Q: A tyrosine on one of the target's helices lies among hydrophobic side chains, with acidic residues to either side. This site belongs to a Corynebacterium toxin of the death-on-curing family, from a type II toxin-antitoxin system.

The target sequence: MTVRLTVDHLILINNDLEDCRHQVTGRGDLEGALESVFATFGGQDLYPSLIAKAAALLEKIALIHGFFDGNKRTSWYAFVTFLDLNGINLCEESTGYQDDLVVNLVEKKISRDDVERWVEDNLVEPRKK

The starting design, an 84-residue minibinder: SEEEKKLVRQITVILARRFMKRAPEEVKPDVQKLIDMVEDFKDRESHRKLKKAYEEFKEKHKDVDDENHRIIIRVFRSALDYNQ

A model of the two together, with the target as the first chain:
Amino acid sequence: MTVRLTVDHLILINNDLEDCRHQVTGRGDLEGALESVFATFGGQDLYPSLIAKAAALLEKIALIHGFFDGNKRTSWYAFVTFLDLNGINLCEESTGYQDDLVVNLVEKKISRDDVERWVEDNLVEPRKK
Amino acid sequence: SEEEKKLVRQITVILARRFMKRAPEEVKPDVQKLIDMVEDFKDRESHRKLKKAYEEFKEKHKDVDDENHRIIIRVFRSALDYNQ
């Protein structure tokens, strides 16, 4: 069973961020975005894998602008938290905020498929020299 | 609910670990102690112990000027507030 984040969890994450004004500006938009990640059509998930759901979460929260500030960072930490809660472990050096990845996604320079590929390339067991 | 409080504690551990990796080395052992206390959290006694350790942690490291350290403080404060 997939562990889901709620808007209250997003607010907790946003409230912990540095250098941002912690204010929800679109609670309903955040609720809709979270709901859509787990949407089904004809009994089939719109986003059929945990990694696909995570990539959708990252994109939707970053773009919906449900917070006054920190939307990209909130979306990133929600994304990595969602993966971890569901047993998908990123390598240690990849868990910090990936600014370029999130910015490129928001600016449509990369797709959700590219984010999914990034996750697959950054799974646990960091390479040793 | 207790299920919700447990999930918030899991989120706390996840976030604290991520920010600890980039925090100054001097705070890491004490952050790990707080993480362990959140993972072992059971009841009101756990809350009192965690709150005491948290206040001691803040005082011990009050002169640390680091973004990751400040975020860690907020993460544990949020956990304490939510699990009252």

How do they meet?

A: The binder's helix 1 runs past the target's H9, Y77, T81 and L85, while its helix 4 faces the target's D16 and E18. Every structure and binding effect here is a computed prediction, not a measurement. Each variant is compared with the parent sequence, the best design so far.

Q: The binder's E4 hydrogen-bonds to the target's H9, and its R74 rests on the target's D16 and forms a salt bridge with E18. Do E4->M and R74->T tend to improve or spoil binding?

A: They are predicted to spoil it badly. The variant has no reliable placement on the target. Both changes remove a polar interaction, so either could be responsible.

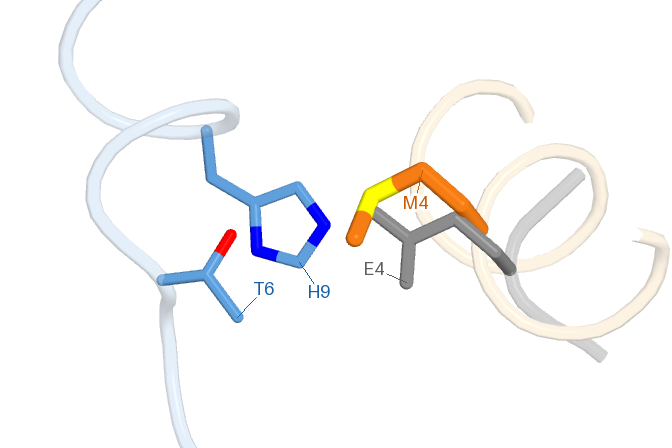
E4->M near the target's T6 and H9, laid onto the parent's pose, with the old side chain gray, the new one orange and target residues blue. Here and below, any dashes link polar atoms that lie close in one sampled model; a bond that most other predictions lack is treated as absent in the text.

Q: How would R74->S with S78->D change engagement? The binder's R74 pairs with the target's E18, and its S78 hydrogen-bonds to the target's D16.

A: Modelled engagement weakens sharply. S74 still touches the target's D16, but the salt bridge is gone, and D78 lies against the target's L12, close to D16. Removing a positive charge and adding a negative one probably suits this acidic patch poorly.

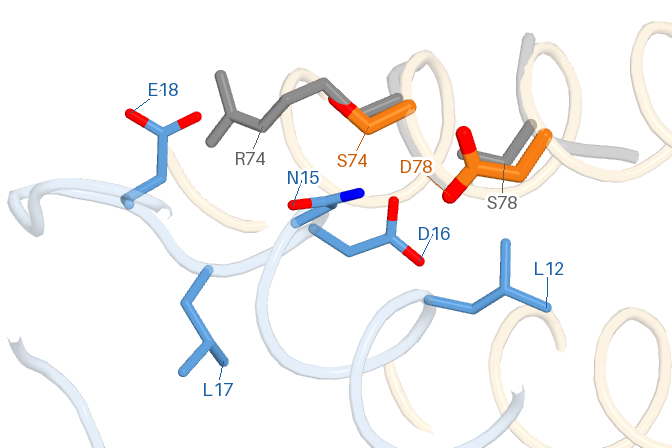
R74->S and S78->D near the target's L12, D16 and E18.

Q: The binder's L15 rests against the target's Y77. Is L15->V likely to gain or lose affinity?

A: It is predicted to lose a great deal, and no dependable binding arrangement emerges. Valine is shorter and less comfortable in a helix, so it may fail to reach the ring or unsettle helix 1.

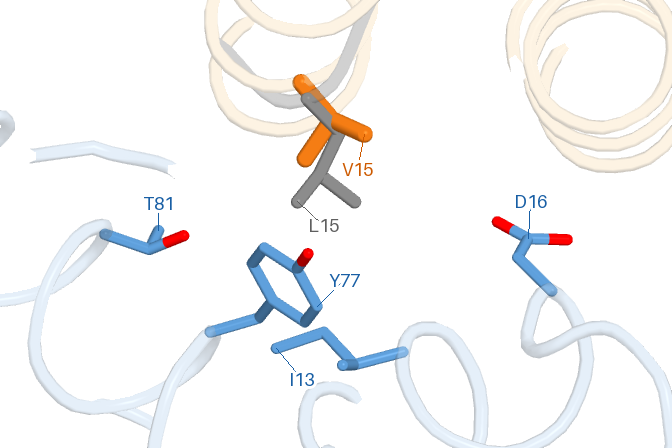
L15->V near the target's I13, Y77 and T81.

Q: The binder's R22 grazes the target's G96, and its R70 forms a salt bridge with the target's E18. What happens with R22->M and R70->Q?

A: Predicted binding gets much weaker, and the binder's position becomes uncertain. Losing positive charge beside an acidic surface may matter, but the changes cannot be judged separately here.

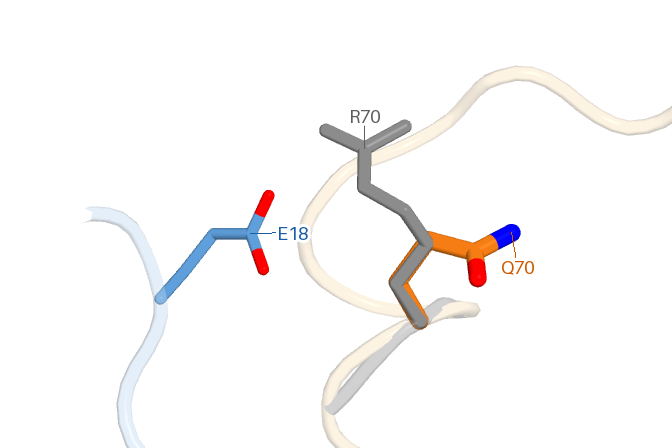
R70->Q beside the target's E18, laid onto the parent's pose.

Q: The binder's I14 nestles against the target's T81, D84 and L85. Does I14->V improve or spoil binding?

A: It tends to spoil it in the prediction. V14 keeps the target's T81 and D84 but no longer reaches L85, suggesting that isoleucine's extra carbon fills useful space.

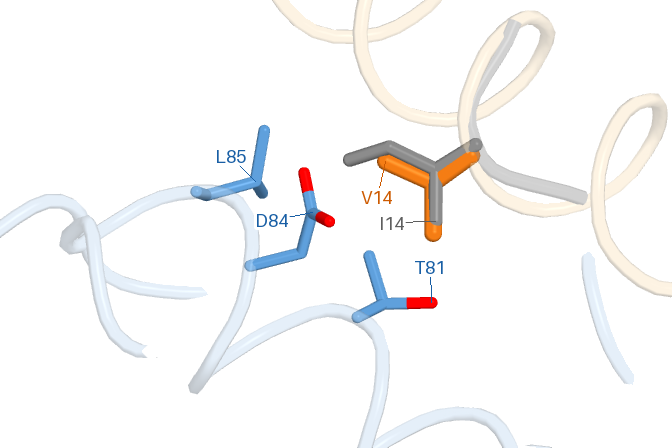
I14->V beside the target's T81, D84 and L85.

Q: How would I14->L with V75->Q change engagement? The binder's I14 has those same neighbours, and its V75 touches the target's D16.

A: Computed engagement weakens greatly, with no trustworthy placement. Leucine matches isoleucine's size but branches differently, so shape may matter, though the polar glutamine could equally be the cause.

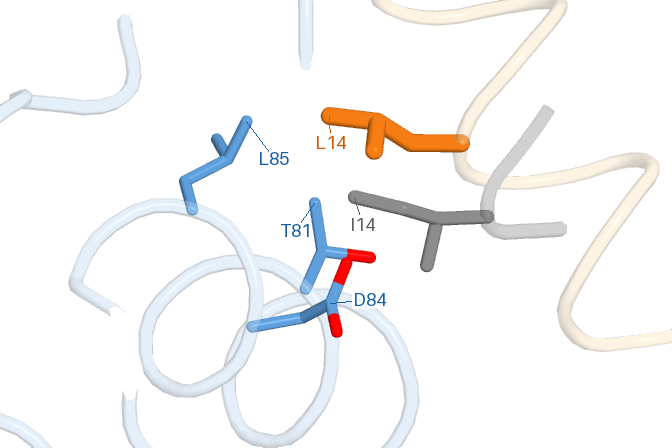
I14->L near the target's T81, D84 and L85.

Q: The binder's K21 lies along the target's E92 and forms a salt bridge with it. Is K21->F likely to gain or lose affinity?

A: A large gain is predicted, and this variant becomes the parent sequence. F21 lies against the target's E92 and E93. Glutamate has a nonpolar stem, and a broad ring covering those stems may be worth more than a flexible salt bridge competing with water.

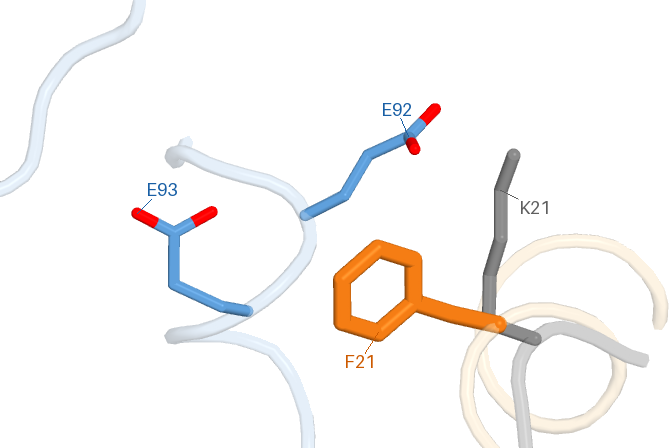
K21->F beside the target's E92 and E93.

Q: The binder's L7 sits among the target's V3, H9 and L85, and its L15 meets the target's Y77 in the starting design. What happens with L7->Y and L15->V?

A: Predicted binding falls steeply, and the pose is unreliable. Tyrosine may crowd its neighbours, but L15->V is already damaging alone, so this says little about position 7.

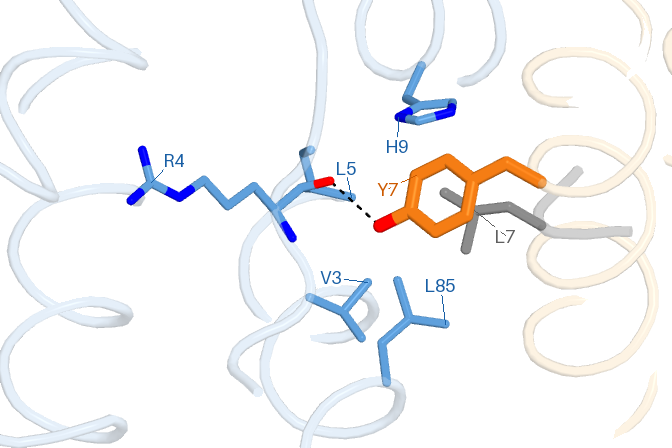
L7->Y near the target's V3, H9 and L85.

Q: The binder's Q10 touches the target's L85, and its S78 hydrogen-bonds to the target's D16. Do Q10->R and S78->A improve or spoil binding?

A: They are predicted to improve it, and both enter the parent sequence. R10 keeps the contact with the target's L85 and adds a hydrogen bond to its backbone. A78 gives up the serine's bond and just brushes the target's L12, while the binder's R18 now touches the target's E92. The new backbone bond may help, but this variant cannot divide the credit.

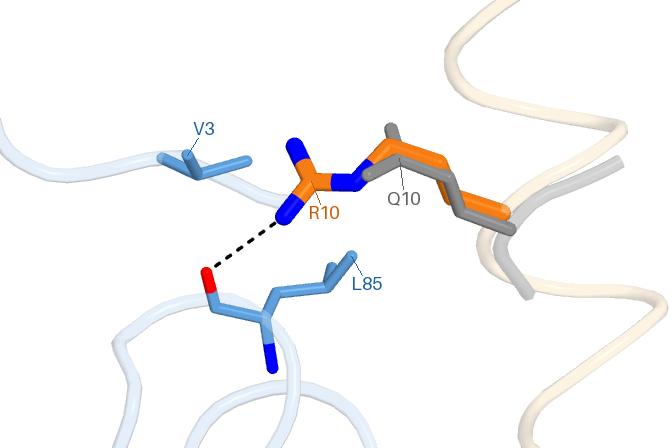
Q10->R near the target's V3 and L85.

Q: In this parent, the binder's R22 hydrogen-bonds to the target's T95 and the backbone of E92 and E93, and touches G96. How would R22->H change engagement?

A: It weakens modelled engagement. H22 keeps only the target's G96, and the binder's R18 loses its hold on the target's E92. Histidine probably lacks the reach and the array of donors that arginine offers this stretch.

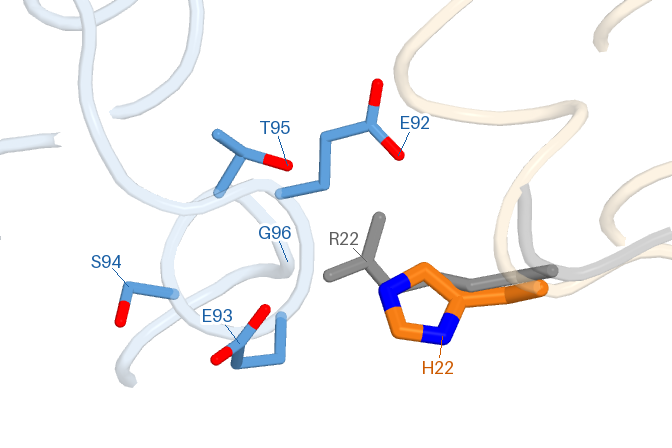
R22->H beside the target's E92, E93, T95 and G96.

Q: The binder's A78 is only lightly in contact with the target's L12. Is the reversal A78->S likely to gain or lose affinity?

A: A loss is predicted. The hydrogen bond to the target's D16 returns, yet the binder's R18 and R22 both lose interactions with the target's E92. Alanine therefore helps in this parent, perhaps through how the whole binder sits. The local contacts do not explain it.

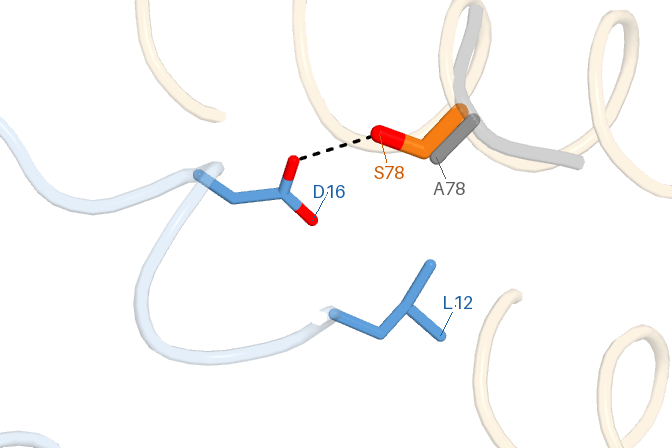
A78->S near the target's L12 and D16.

Q: The binder's R10 bonds to the backbone of the target's L85, and its E67 touches the target's E18. What happens with R10->I and E67->A?

A: Predicted binding gets far weaker, with no credible docked arrangement. Isoleucine's side chain cannot donate that hydrogen bond, a plausible cause, though E67->A may contribute.

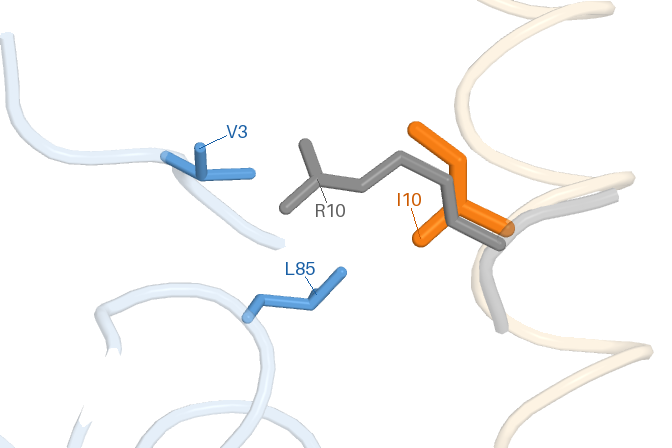
R10->I near the target's V3 and L85.

Q: The binder's R18 forms salt bridges with the target's D84 and E92 and touches T95, while its A78 skims the target's L12. Do R18->I and A78->S improve or spoil binding?

A: They improve it in the prediction, and both are carried into the parent sequence. I18 settles against the target's Y77, V80 and T95, and S78 bonds to the target's D16 again. Since A78->S alone is unfavorable, the gain points to isoleucine. Covering the hydrophobic surface by the tyrosine seems to outweigh the salt bridges.

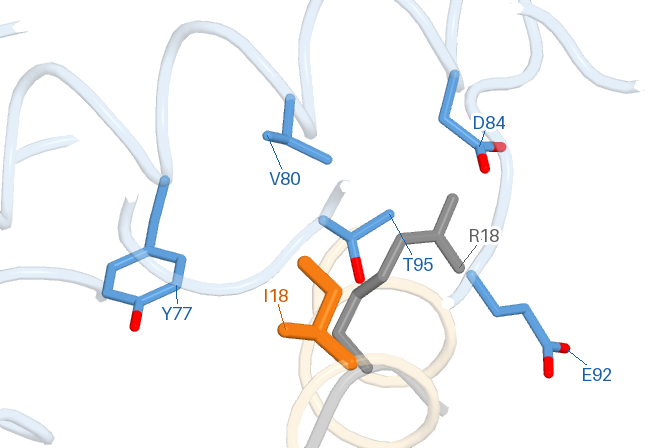
R18->I among the target's Y77, V80, D84, E92 and T95.

Q: The binder's R70 still lies against the target's E18 in a salt bridge. How would R70->V change engagement?

A: It leaves computed engagement about unchanged, so the parent stays. V70 makes no lasting contact, but the binder's I71 now touches the target's L17, and its R74 bonds to that residue's backbone. Either these compensate or the salt bridge adds little in this parent.

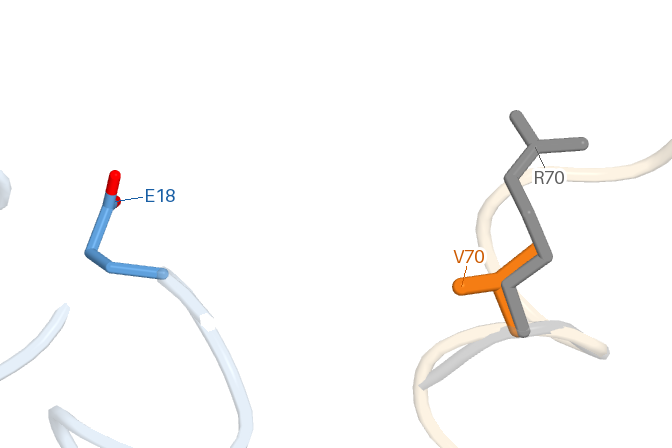
R70->V near the target's E18.

Q: The binder's I11 contacts the target's H9 and T81, and its I14 the target's T81, D84 and L85. Is the variant with I11->Y and I14->H likely to gain or lose affinity?

A: A heavy loss is predicted. Y11 adds the target's L12, but H14 trades the target's T81 and L85 for V80. The binder's I18 loses the target's V80, and its R22 loses G96. The rings may push helix 1 out of a snug fit, though neither is tested alone.

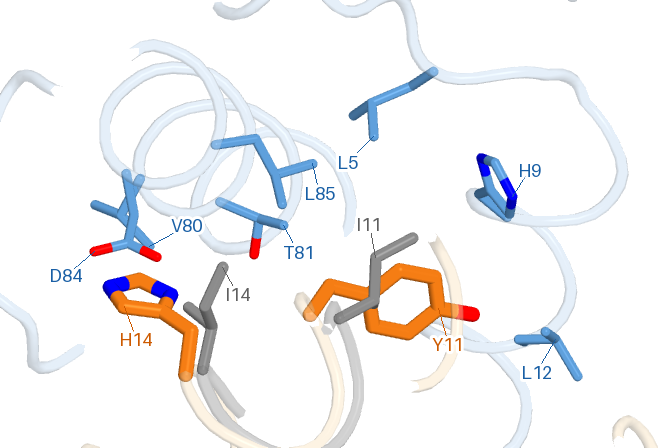
I11->Y and I14->H among the target's H9, L12, V80, T81, D84 and L85.

Q: The binder's E67 and I71 both touch the target's E18, with E67 bringing like charges together. What happens with E67->I and I71->T?

A: Predicted binding is roughly unchanged, and the parent is kept. I67 rests on the target's E18, T71 only grazes D16 and E18, and the binder's R74 gains a bond to the backbone of the target's N15. Relieved repulsion may offset looser packing, or neither may matter much.

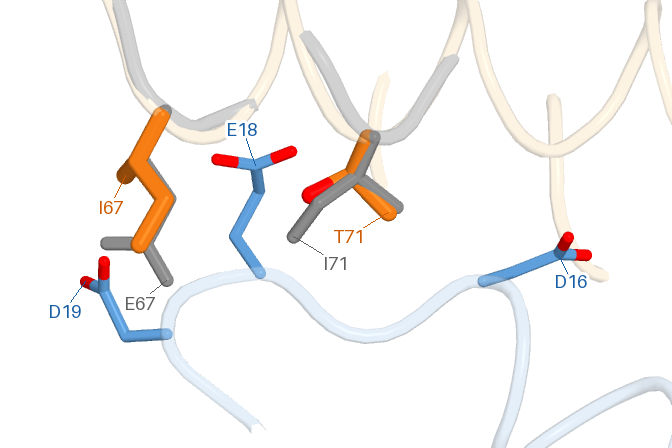
E67->I and I71->T near the target's D16, E18 and D19.

Q: The binder's I71 touches the target's E18, and its R74 now rests just on the target's D16. Do I71->E and R74->Y improve or spoil binding?

A: They seem to do neither in the prediction, so neither is kept. E71 touches the target's L17 and E18 and bonds to the backbone of E18, while Y74 spreads over the target's D16, L17 and E18. The broader contact may be offset by a more negative charge beside an acidic patch.

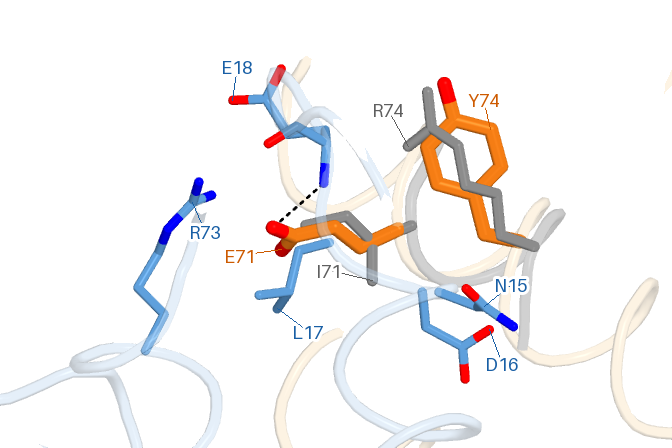
I71->E and R74->Y near the target's D16, L17 and E18.

Q: Which design comes out best?

A: The one carrying Q10->R, R18->I and K21->F, with serine back at position 78. It is predicted to bind far better than the start, with a confidently modelled interface.

Its sequence: SEEEKKLVRRITVILARIFMFRAPEEVKPDVQKLIDMVEDFKDRESHRKLKKAYEEFKEKHKDVDDENHRIIIRVFRSALDYNQ

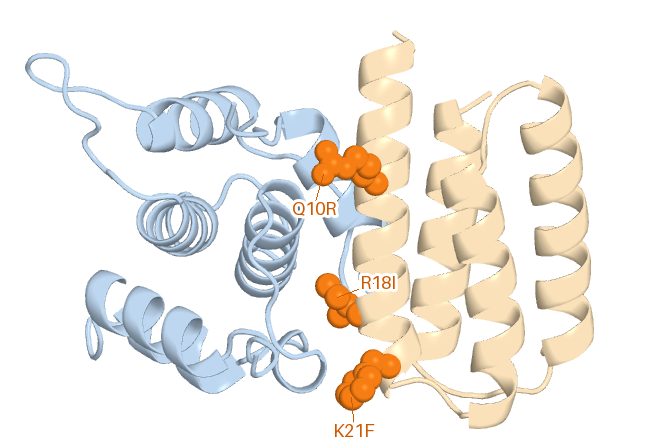
The final complex, with the target pale blue, the binder pale orange and side chains that differ from the start as orange spheres.

Q: What does this target want from a binder?

A: The predictions favor a closely fitted hydrophobic face on helix 1. The binder's L7, I11 and I14 cover the target's H9, T81 and L85, and its I18 and F19 meet the target's Y77. Isoleucine does better than valine at 14, and leucine better than valine at 15, although that residue's contact with the tyrosine comes and goes.

Toward the target's E92 and E93, they favor an aromatic ring at binder position 21 and a long hydrogen-bond donor, arginine, at 22. Arginine at 10 reaches the backbone of the target's L85, though its benefit is not isolated.

Helix 4 looks more tolerant at 67, 70, 71 and 74, at least in the final design, and position 78 takes serine or alanine, with serine's cost seen alongside R18. The predictions argue against shortening the side chains at 14, 15 or 22 and, less certainly, against rings at 11 and 14 together, small polar residues at 74, or an acid at 78 beside the target's D16. They also caution against keeping a salt bridge for its own sake, since nonpolar side chains do better at both 18 and 21.